The target was a LysR family transcriptional regulator from Dehalococcoidia.

Target sequence (possibly a single domain of the protein): MESRKKKTGKVVKAGAEKRSRVKYRAQGKVWMEKEGEVYMGWGRVELLERIGIYGSIAAAARSMNMSYRNAWLEVDEMNRLAPTPLVEKETGGVGGGNARLTAEGQGIIEEYNELTRKFHEFLKRFA

Starting nanobody (VHH), numbered sequentially along the chain: QVQLQESGGGLVQAGGSLRLSCAASGNSISDYAVGWYRQAPGKEREFVAGIGDGITGYADSVKGRFTISRDNAKNTVYLQMNSLKPEDTAVYYCAATKIGSGQKYWGQGTQVTVSS

Backbone model:
Amino acid sequence: MESRKKKTGKVVKAGAEKRSRVKYRAQGKVWMEKEGEVYMGWGRVELLERIGIYGSIAAAARSMNMSYRNAWLEVDEMNRLAPTPLVEKETGGVGGGNARLTAEGQGIIEEYNELTRKFHEFLKRFA
Amino acid sequence: QVQLQESGGGLVQAGGSLRLSCAASGNSISDYAVGWYRQAPGKEREFVAGIGDGITGYADSVKGRFTISRDNAKNTVYLQMNSLKPEDTAVYYCAATKIGSGQKYWGQGTQVTVSS
Repeated sequence: MESRKKKTGKVVKAGAEKRSRVKYRAQGKVWMEKEGEVYMGWGRVELLERIGIYGSIAAAARSMNMSYRNAWLEVDEMNRLAPTPLVEKETGGVGGGNARLTAEGQGIIEEYNELTRKFHEFLKRFA
Repeated sequence: QVQLQESGGGLVQAGGSLRLSCAASGNSISDYAVGWYRQAPGKEREFVAGIGDGITGYADSVKGRFTISRDNAKNTVYLQMNSLKPEDTAVYYCAATKIGSGQKYWGQGTQVTVSS
């Protein structure tokens, strides 16, 4: 059932040439869960990295074309799931005061990137 | 892999100015987001300023006094520090991050000392 020709009249020349020229690479995504909830993935890791680079949730959100409200909620959720807060927020205002990445925040970035590196090395074995 | 070298530190009186340079080699600095960080004796390293993707960011303690900029032709990021205070005394480091890859490269640091 893999490949059926629509009719017995020739699929003129087309069928024999096509398959051997396609190369495939395995792709995938990896994320971390805590007790069934999504904890850390590529989007959240990127948000943390940018907070560490720009020093605020608002600037990080702008650099990702993400709303400030969504970025704030993502940080709050990550902090709730983490063993200790990943981001320390300043009390400077509701609109996006300064924030800094904690040691735990830096650690989870490194851990996720190592997981991703190993995952992609595994996937190369199927190329 | 990018290599970073800071320069431009030194001794300056309060109210003075310095310009730090973070010169990159090995790769184009335009492929990275670049930050300046500082560490005073006995304290943790802290964020000062960052630049990338058309965005700049500053720590509250330096806003209005420090300006980060990038010159891609010279493969260099700058930190212009004006109205310096004794509390700005620290070793200043630049770091380049290739976002999404987790690759982060640090310079070796340059000392800034602000005397009263």

Every structure and binding effect described here was computed, and none was measured.

## Mutant 1: G52S

G52S: predicted binding deteriorated versus the starting design. The binder's G52, in CDR2, had made a backbone hydrogen bond to target Y54, and with serine the complex could not be modelled reliably. Glycine allows close backbone approaches and unusual turns, so even a small side chain may have disturbed the local fit. Glycine was kept.

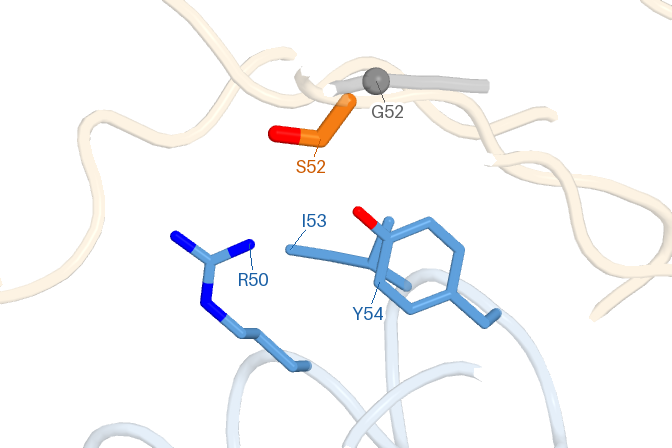
Binder mutation G52S near target R50, I53 and Y54, with the old side chain in gray, the new one in orange and the target's residues in blue. Here and below, any dashes link polar atoms that lie close in one sampled model; the text goes by what most predictions agree on, which may be fewer bonds.

## Mutant 2: I51A

What I51A produced was much weaker predicted binding, with no dependable placement on the target. I51, in CDR2, had only grazed target Y54, too little contact to explain the loss. This position usually faces into the nanobody's core, so shortening it may have loosened the support for CDR2. The mutation was dropped.

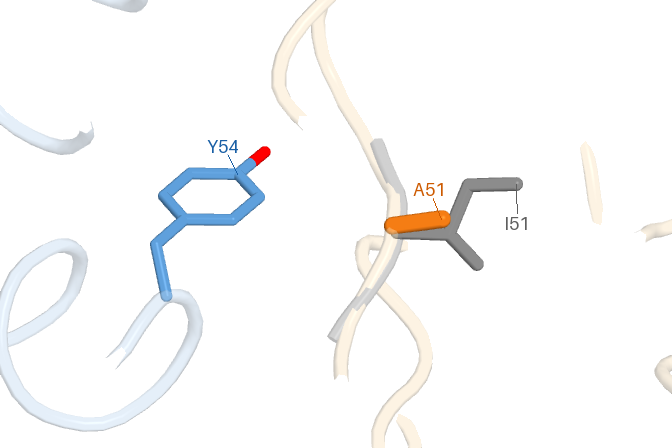
Binder mutation I51A, overlaid on the earlier design's pose, near target Y54.

## Mutant 3: T97R

In the T97R mutant, the binder's modelled hold on the target was far weaker. T97, in CDR3, had rested against target I53, whereas the arginine version had no trustworthy bound structure. A long, charged side chain was apparently hard to accommodate with the surrounding loops as they then stood. The starting design remained the best so far.

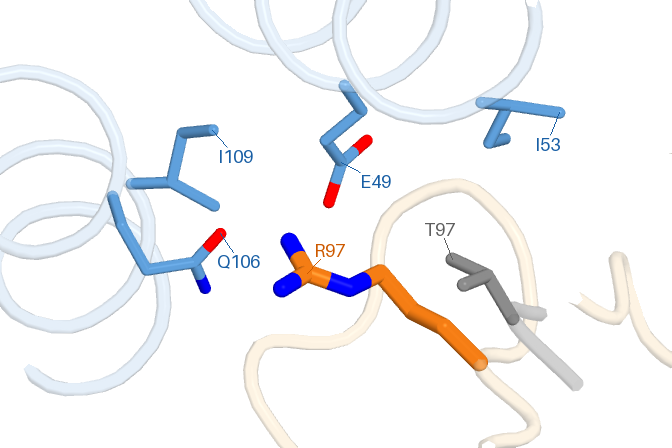
Binder mutation T97R among target E49, I53, Q106 and I109.

## Mutant 4: S101D

S101D: computed binding fell sharply versus the starting design, and the binding mode became uncertain. S101, in CDR3, had made only marginal contact with target N113. The adjacent binder residues lay against target E46 and E49, so an added negative charge may have been repelled there. Serine stayed.

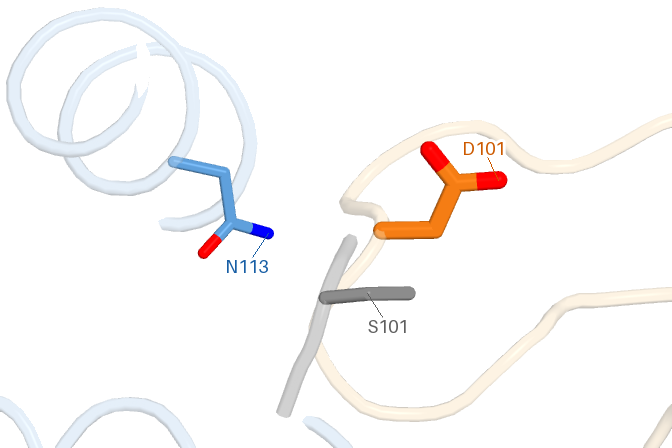
Binder mutation S101D beside target N113.

## Mutant 5: I55L

What I55L produced was a large loss of predicted binding. I55, in CDR2, had nestled against target Y54 and S63, but the leucine mutant could not be placed with confidence. The two residues match in size and are both hydrophobic, so the contacts do not explain a loss this large. Isoleucine's branching next to the backbone may have mattered, and it was retained.

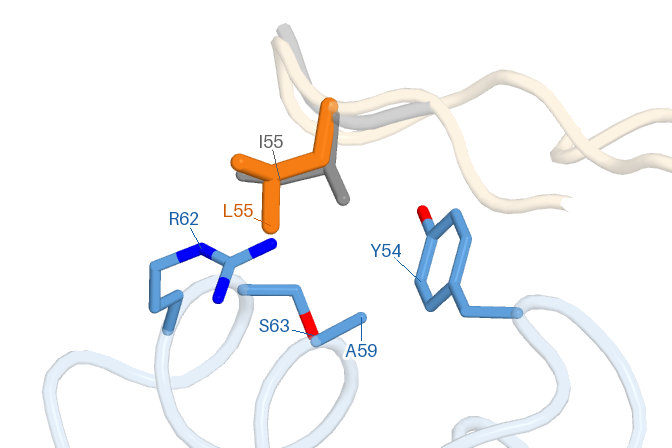
Binder mutation I55L, overlaid on the earlier design's pose, near target Y54, A59, R62 and S63.

## Mutant 6: G100P

In the G100P mutant, the expected hold on the target was much weaker, and no reliable complex emerged. The backbone of G100, in CDR3, had been hydrogen-bonded to target E49. Proline has no amide hydrogen to donate and restricts the backbone's shape, either of which could have broken that bond. The mutation was not kept.

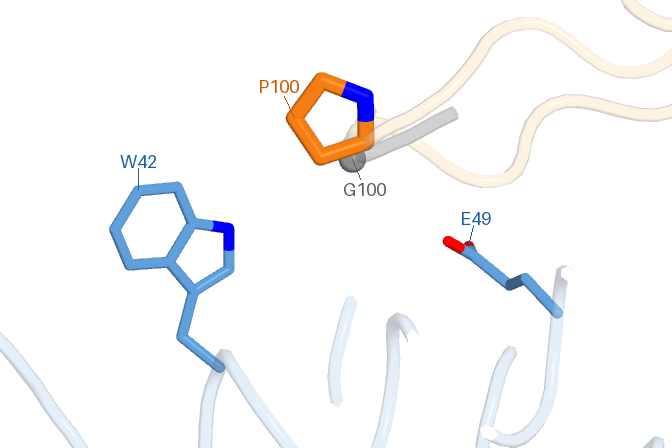
Binder mutation G100P near target W42 and E49.

## Mutant 7: D53N/I55Y/A59P

D53N/I55Y/A59P: predicted binding deteriorated severely versus the starting design, leaving the pose unresolved. In CDR2, D53 had formed a salt bridge with target R50, I55 had lain against target Y54 and S63, and A59 had brushed target N98. The mutations removed a charge, added an aromatic ring and constrained the backbone all at once, so none could be singled out. All were discarded.

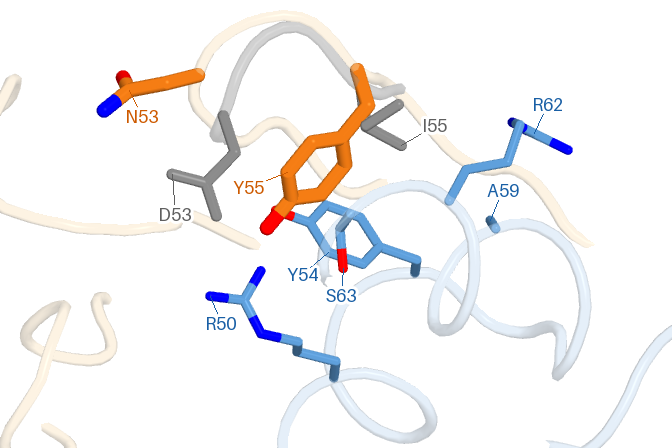
Binder mutations I55Y and D53N, overlaid on the earlier design's pose, near target R50, Y54, A59, R62 and S63.

## Mutant 8: G57W

What G57W produced was far weaker modelled binding, without a credible bound arrangement. G57, in CDR2, had sat just within reach of target Y54. The space there was probably too small for tryptophan's large, rigid ring system. Glycine was left in place.

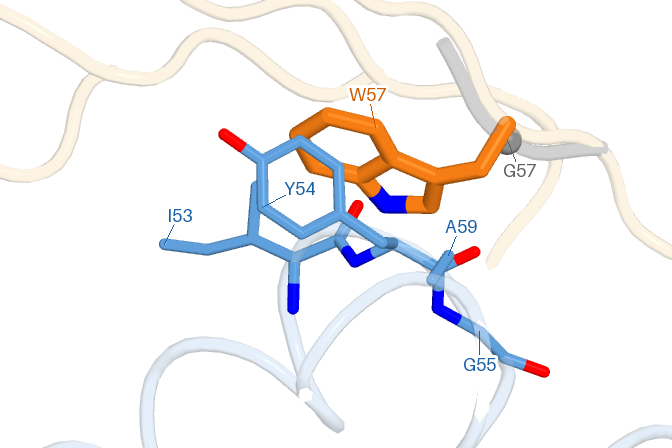
Binder mutation G57W, overlaid on the earlier design's pose, near target I53, Y54, G55 and A59.

## Mutant 9: D53V/I55L/S101H

In the D53V/I55L/S101H mutant, the predicted hold was far weaker and the binder's position uncertain. Valine could not reproduce D53's salt bridge to target R50, leucine altered the side chain against target Y54 and S63, and histidine added bulk near target N113. I55L had already caused a large loss alone, so little could be learned about the other two. The starting design was still the best so far.

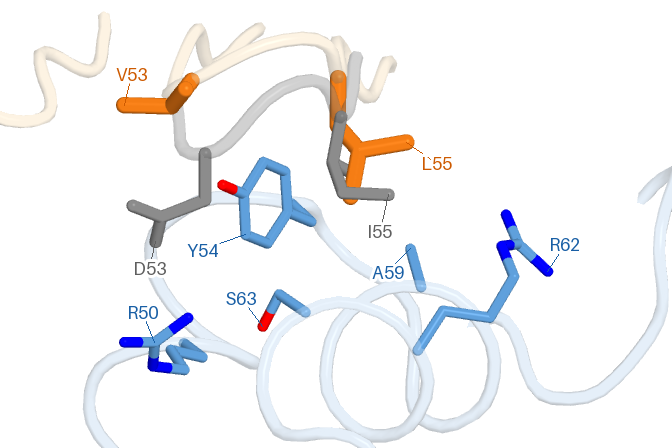
Binder mutations I55L and D53V near target R50, Y54, A59, R62 and S63.

## Mutant 10: I99F

I99F: predicted binding improved over the starting design. I99, in CDR3, had lain against target E46, R50 and I53. Phenylalanine kept those contacts and also reached target E49 and Y54. Its broad ring probably covered this helical surface more fully, resting on the nonpolar stems of the charged side chains as well as on the isoleucine and tyrosine. This mutant became the best design so far.

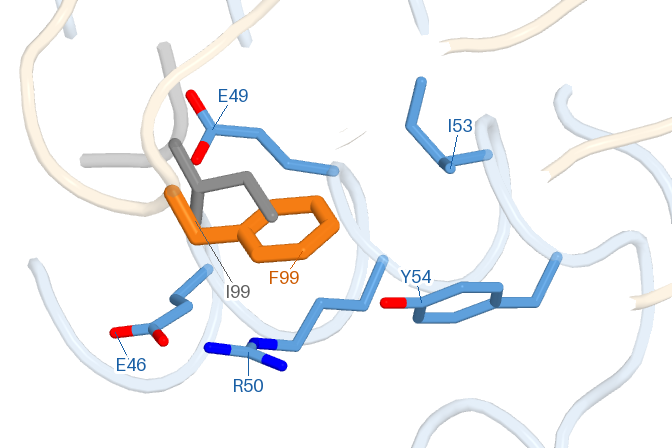
Binder mutation I99F among target E46, E49, R50, I53 and Y54.

## Mutant 11: G52L

What G52L produced was weaker computed binding than the I99F design. Leucine preserved the backbone hydrogen bond to target Y54 and added side-chain contact with target I53 and Y54. Elsewhere, however, binder Y37 lost its hydrogen bond to the backbone of the target's own G52, binder T97 left target I53, and binder F99 left target Y54. The added bulk seemed to wedge the surfaces apart, costing more than it gained. It was not carried forward.

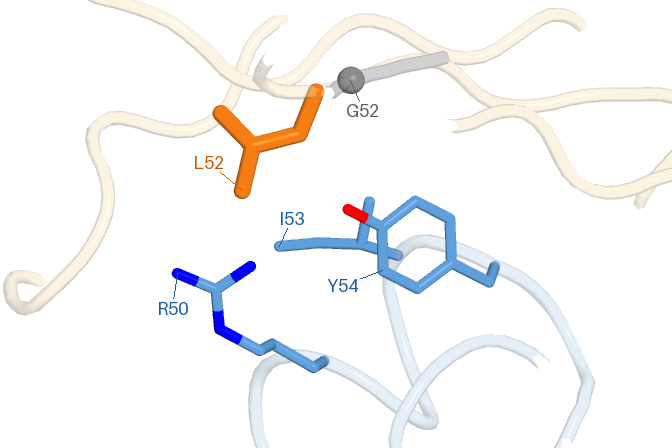
Binder mutation G52L beside target R50, I53 and Y54.

## Mutant 12: K104Q

In the K104Q mutant, the binder's predicted hold was essentially unchanged. K104, in CDR3, had only skimmed target Q106, and glutamine formed a hydrogen bond with it. An exposed bond at the rim often gains little because water offers equally good partners, which may have applied here. The I99F design, with its lysine, remained the best so far.

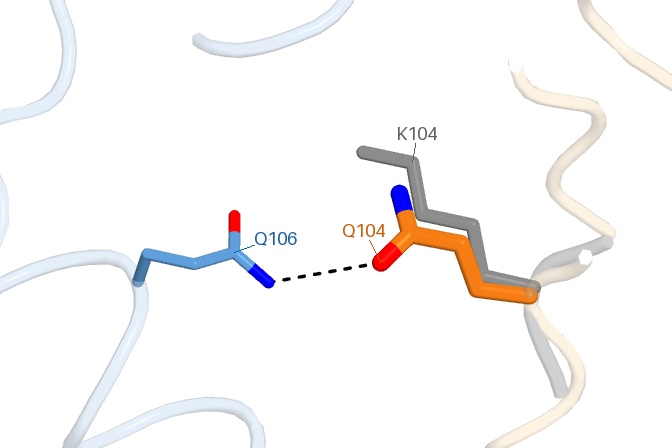
Binder mutation K104Q beside target Q106.

## Mutant 13: G57N/T97R/G100H

G57N/T97R/G100H: modelled binding improved over the best design so far. Where binder G57 had hardly met target Y54, asparagine hydrogen-bonded to that residue's backbone and leaned on target A59. R97 kept threonine's contact with target I53 and extended along target E49 to form a salt bridge. H100 retained the backbone bond to E49, while its ring lay against and hydrogen-bonded to target W42 and E46. Binder A33 also gained contact with target Y54 and binder D53 a hydrogen bond to it, although framework F47 lost contact with target I53.

No single mutation could be credited. T97R alone had been very damaging in the starting design, so its effect apparently depended on F99, the accompanying mutations, or both. All three were carried forward alongside I99F.

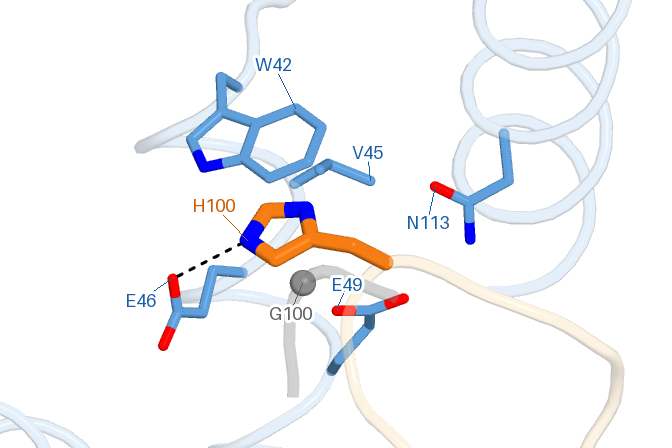
Binder mutation G100H among target W42, V45, E46, E49 and N113.

## Mutant 14: I51P

What I51P produced was much weaker predicted binding than the best design so far, with no convincing pose. Binder I51 still had only slight contact with target Y54. As with alanine, the likelier cause lay within the nanobody, where proline would remove core bulk and could distort the strand leading into the CDR2 loop. Isoleucine stayed.

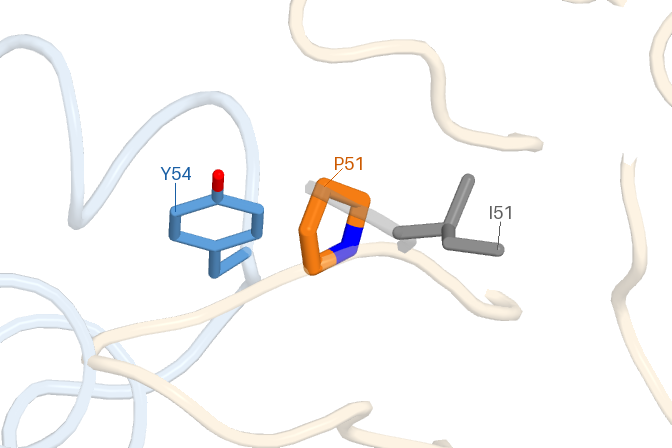
Binder mutation I51P, overlaid on the earlier design's pose, near target Y54.

## Mutant 15: A33V

In the A33V mutant, the computed hold on the target was far weaker, and the complex could not be modelled dependably. A33, in CDR1, had fitted against target I53 and Y54. Alanine's methyl group may already have filled the available space, leaving no room for a branched side chain. The mutation was dropped.

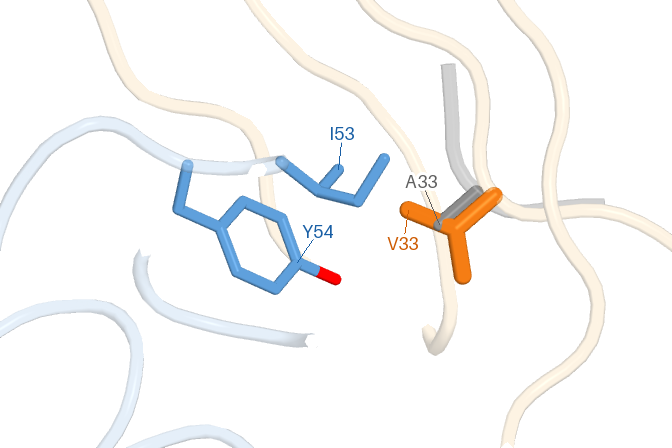
Binder mutation A33V beside target I53 and Y54.

## Mutant 16: S101Q

S101Q: predicted binding improved over the best design so far. Binder S101 had been in faint contact with target E49 and N113, and Q101 made a hydrogen bond to N113 through its backbone. Glutamine may therefore have helped indirectly, by settling the loop, and unlike the aspartate tried earlier it brought no negative charge near E49. This mutant became the best design so far.

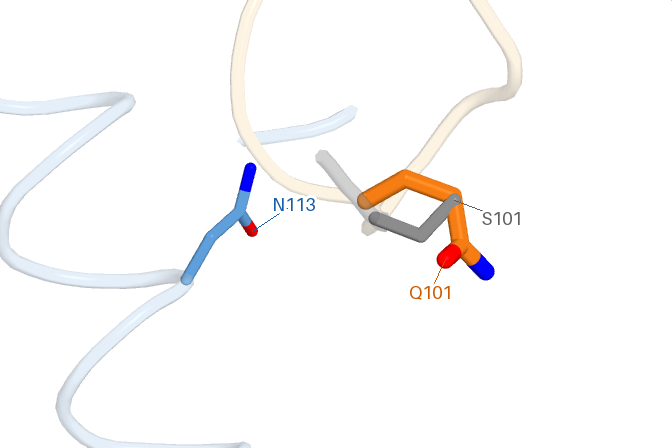
Binder mutation S101Q beside target N113.

## Mutant 17: G52L

What G52L produced in this newer background was a large drop in expected binding. Binder G52 had still been making its backbone hydrogen bond to target Y54, but this time leucine yielded no reliable pose. The more extensive interface may have had less freedom to shift around a side chain here. Glycine was again kept.

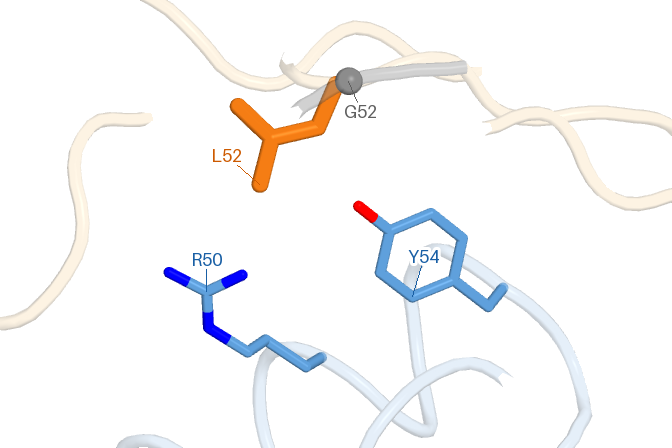
Binder mutation G52L near target R50 and Y54.

## Mutant 18: I55E

In the I55E mutant, the binder's predicted hold was weaker than in the best design so far. I55 had contacted target Y54, A59, R62 and S63. Glutamate lost A59, kept the others and formed a salt bridge with R62. Binder N57 gained side-chain contact with target Y54, but binder A33 and F99 both lost theirs. The new charge pair apparently did not make up for the looser fit around the tyrosine, so isoleucine was retained.

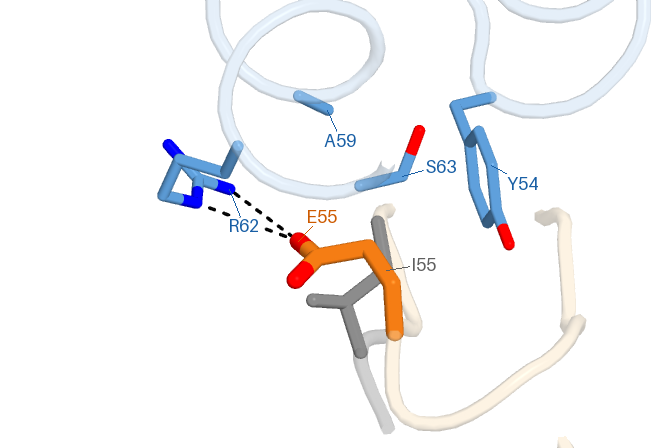
Binder mutation I55E among target Y54, A59, R62 and S63.

## The best design and the target's preferences

The best design overall was mutant 16, which carried G57N/T97R/I99F/G100H/S101Q. It had a confidently modelled interface and was predicted to bind far better than the starting nanobody.

Final sequence: QVQLQESGGGLVQAGGSLRLSCAASGNSISDYAVGWYRQAPGKEREFVAGIGDGITNYADSVKGRFTISRDNAKNTVYLQMNSLKPEDTAVYYCAARKFHQGQKYWGQGTQVTVSS

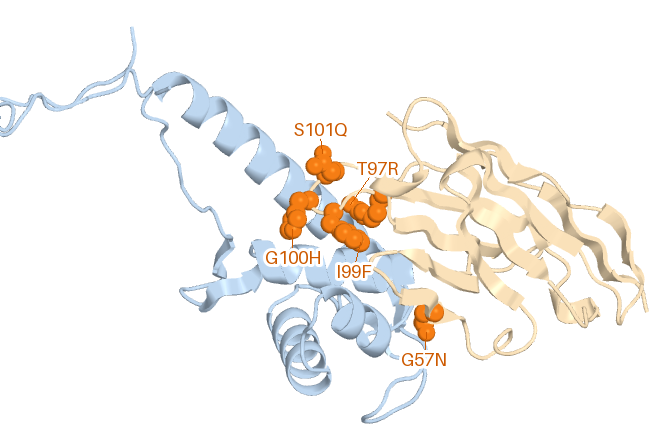
The whole final complex, with the target in pale blue, the binder in pale orange and the side chains that differ from the start as orange spheres.

The predictions favored a close fit around target I53 and Y54. On the binder, that meant a small alanine at 33, glycine at 52, isoleucine at 55 and an aromatic phenylalanine at 99. Framework F47 lay against target Y54 and G55, and framework Y37 bonded to the backbone of target G52. Binder I51 appeared to be needed as internal support.

Around this center, the models favored complementary polar groups. Binder D53 paired with target R50 and hydrogen-bonded to target Y54, while binder N57 bonded to target S56 and the Y54 backbone. In CDR3, R97 paired with target E49, H100 engaged target W42, E46 and E49, and the Q101 backbone reached target N113. N57, R97 and H100 were supported only as a set, in the presence of F99.

The predictions argued against any of the side chains tried at binder position 52, valine at 33, tryptophan at 57, alanine or proline at 51, proline at 100 and aspartate at 101. Even leucine was a poor substitute for I55. An extra hydrogen bond at the rim brought no predicted gain, and new contacts were not favored when they cost the existing fit around target I53 and Y54.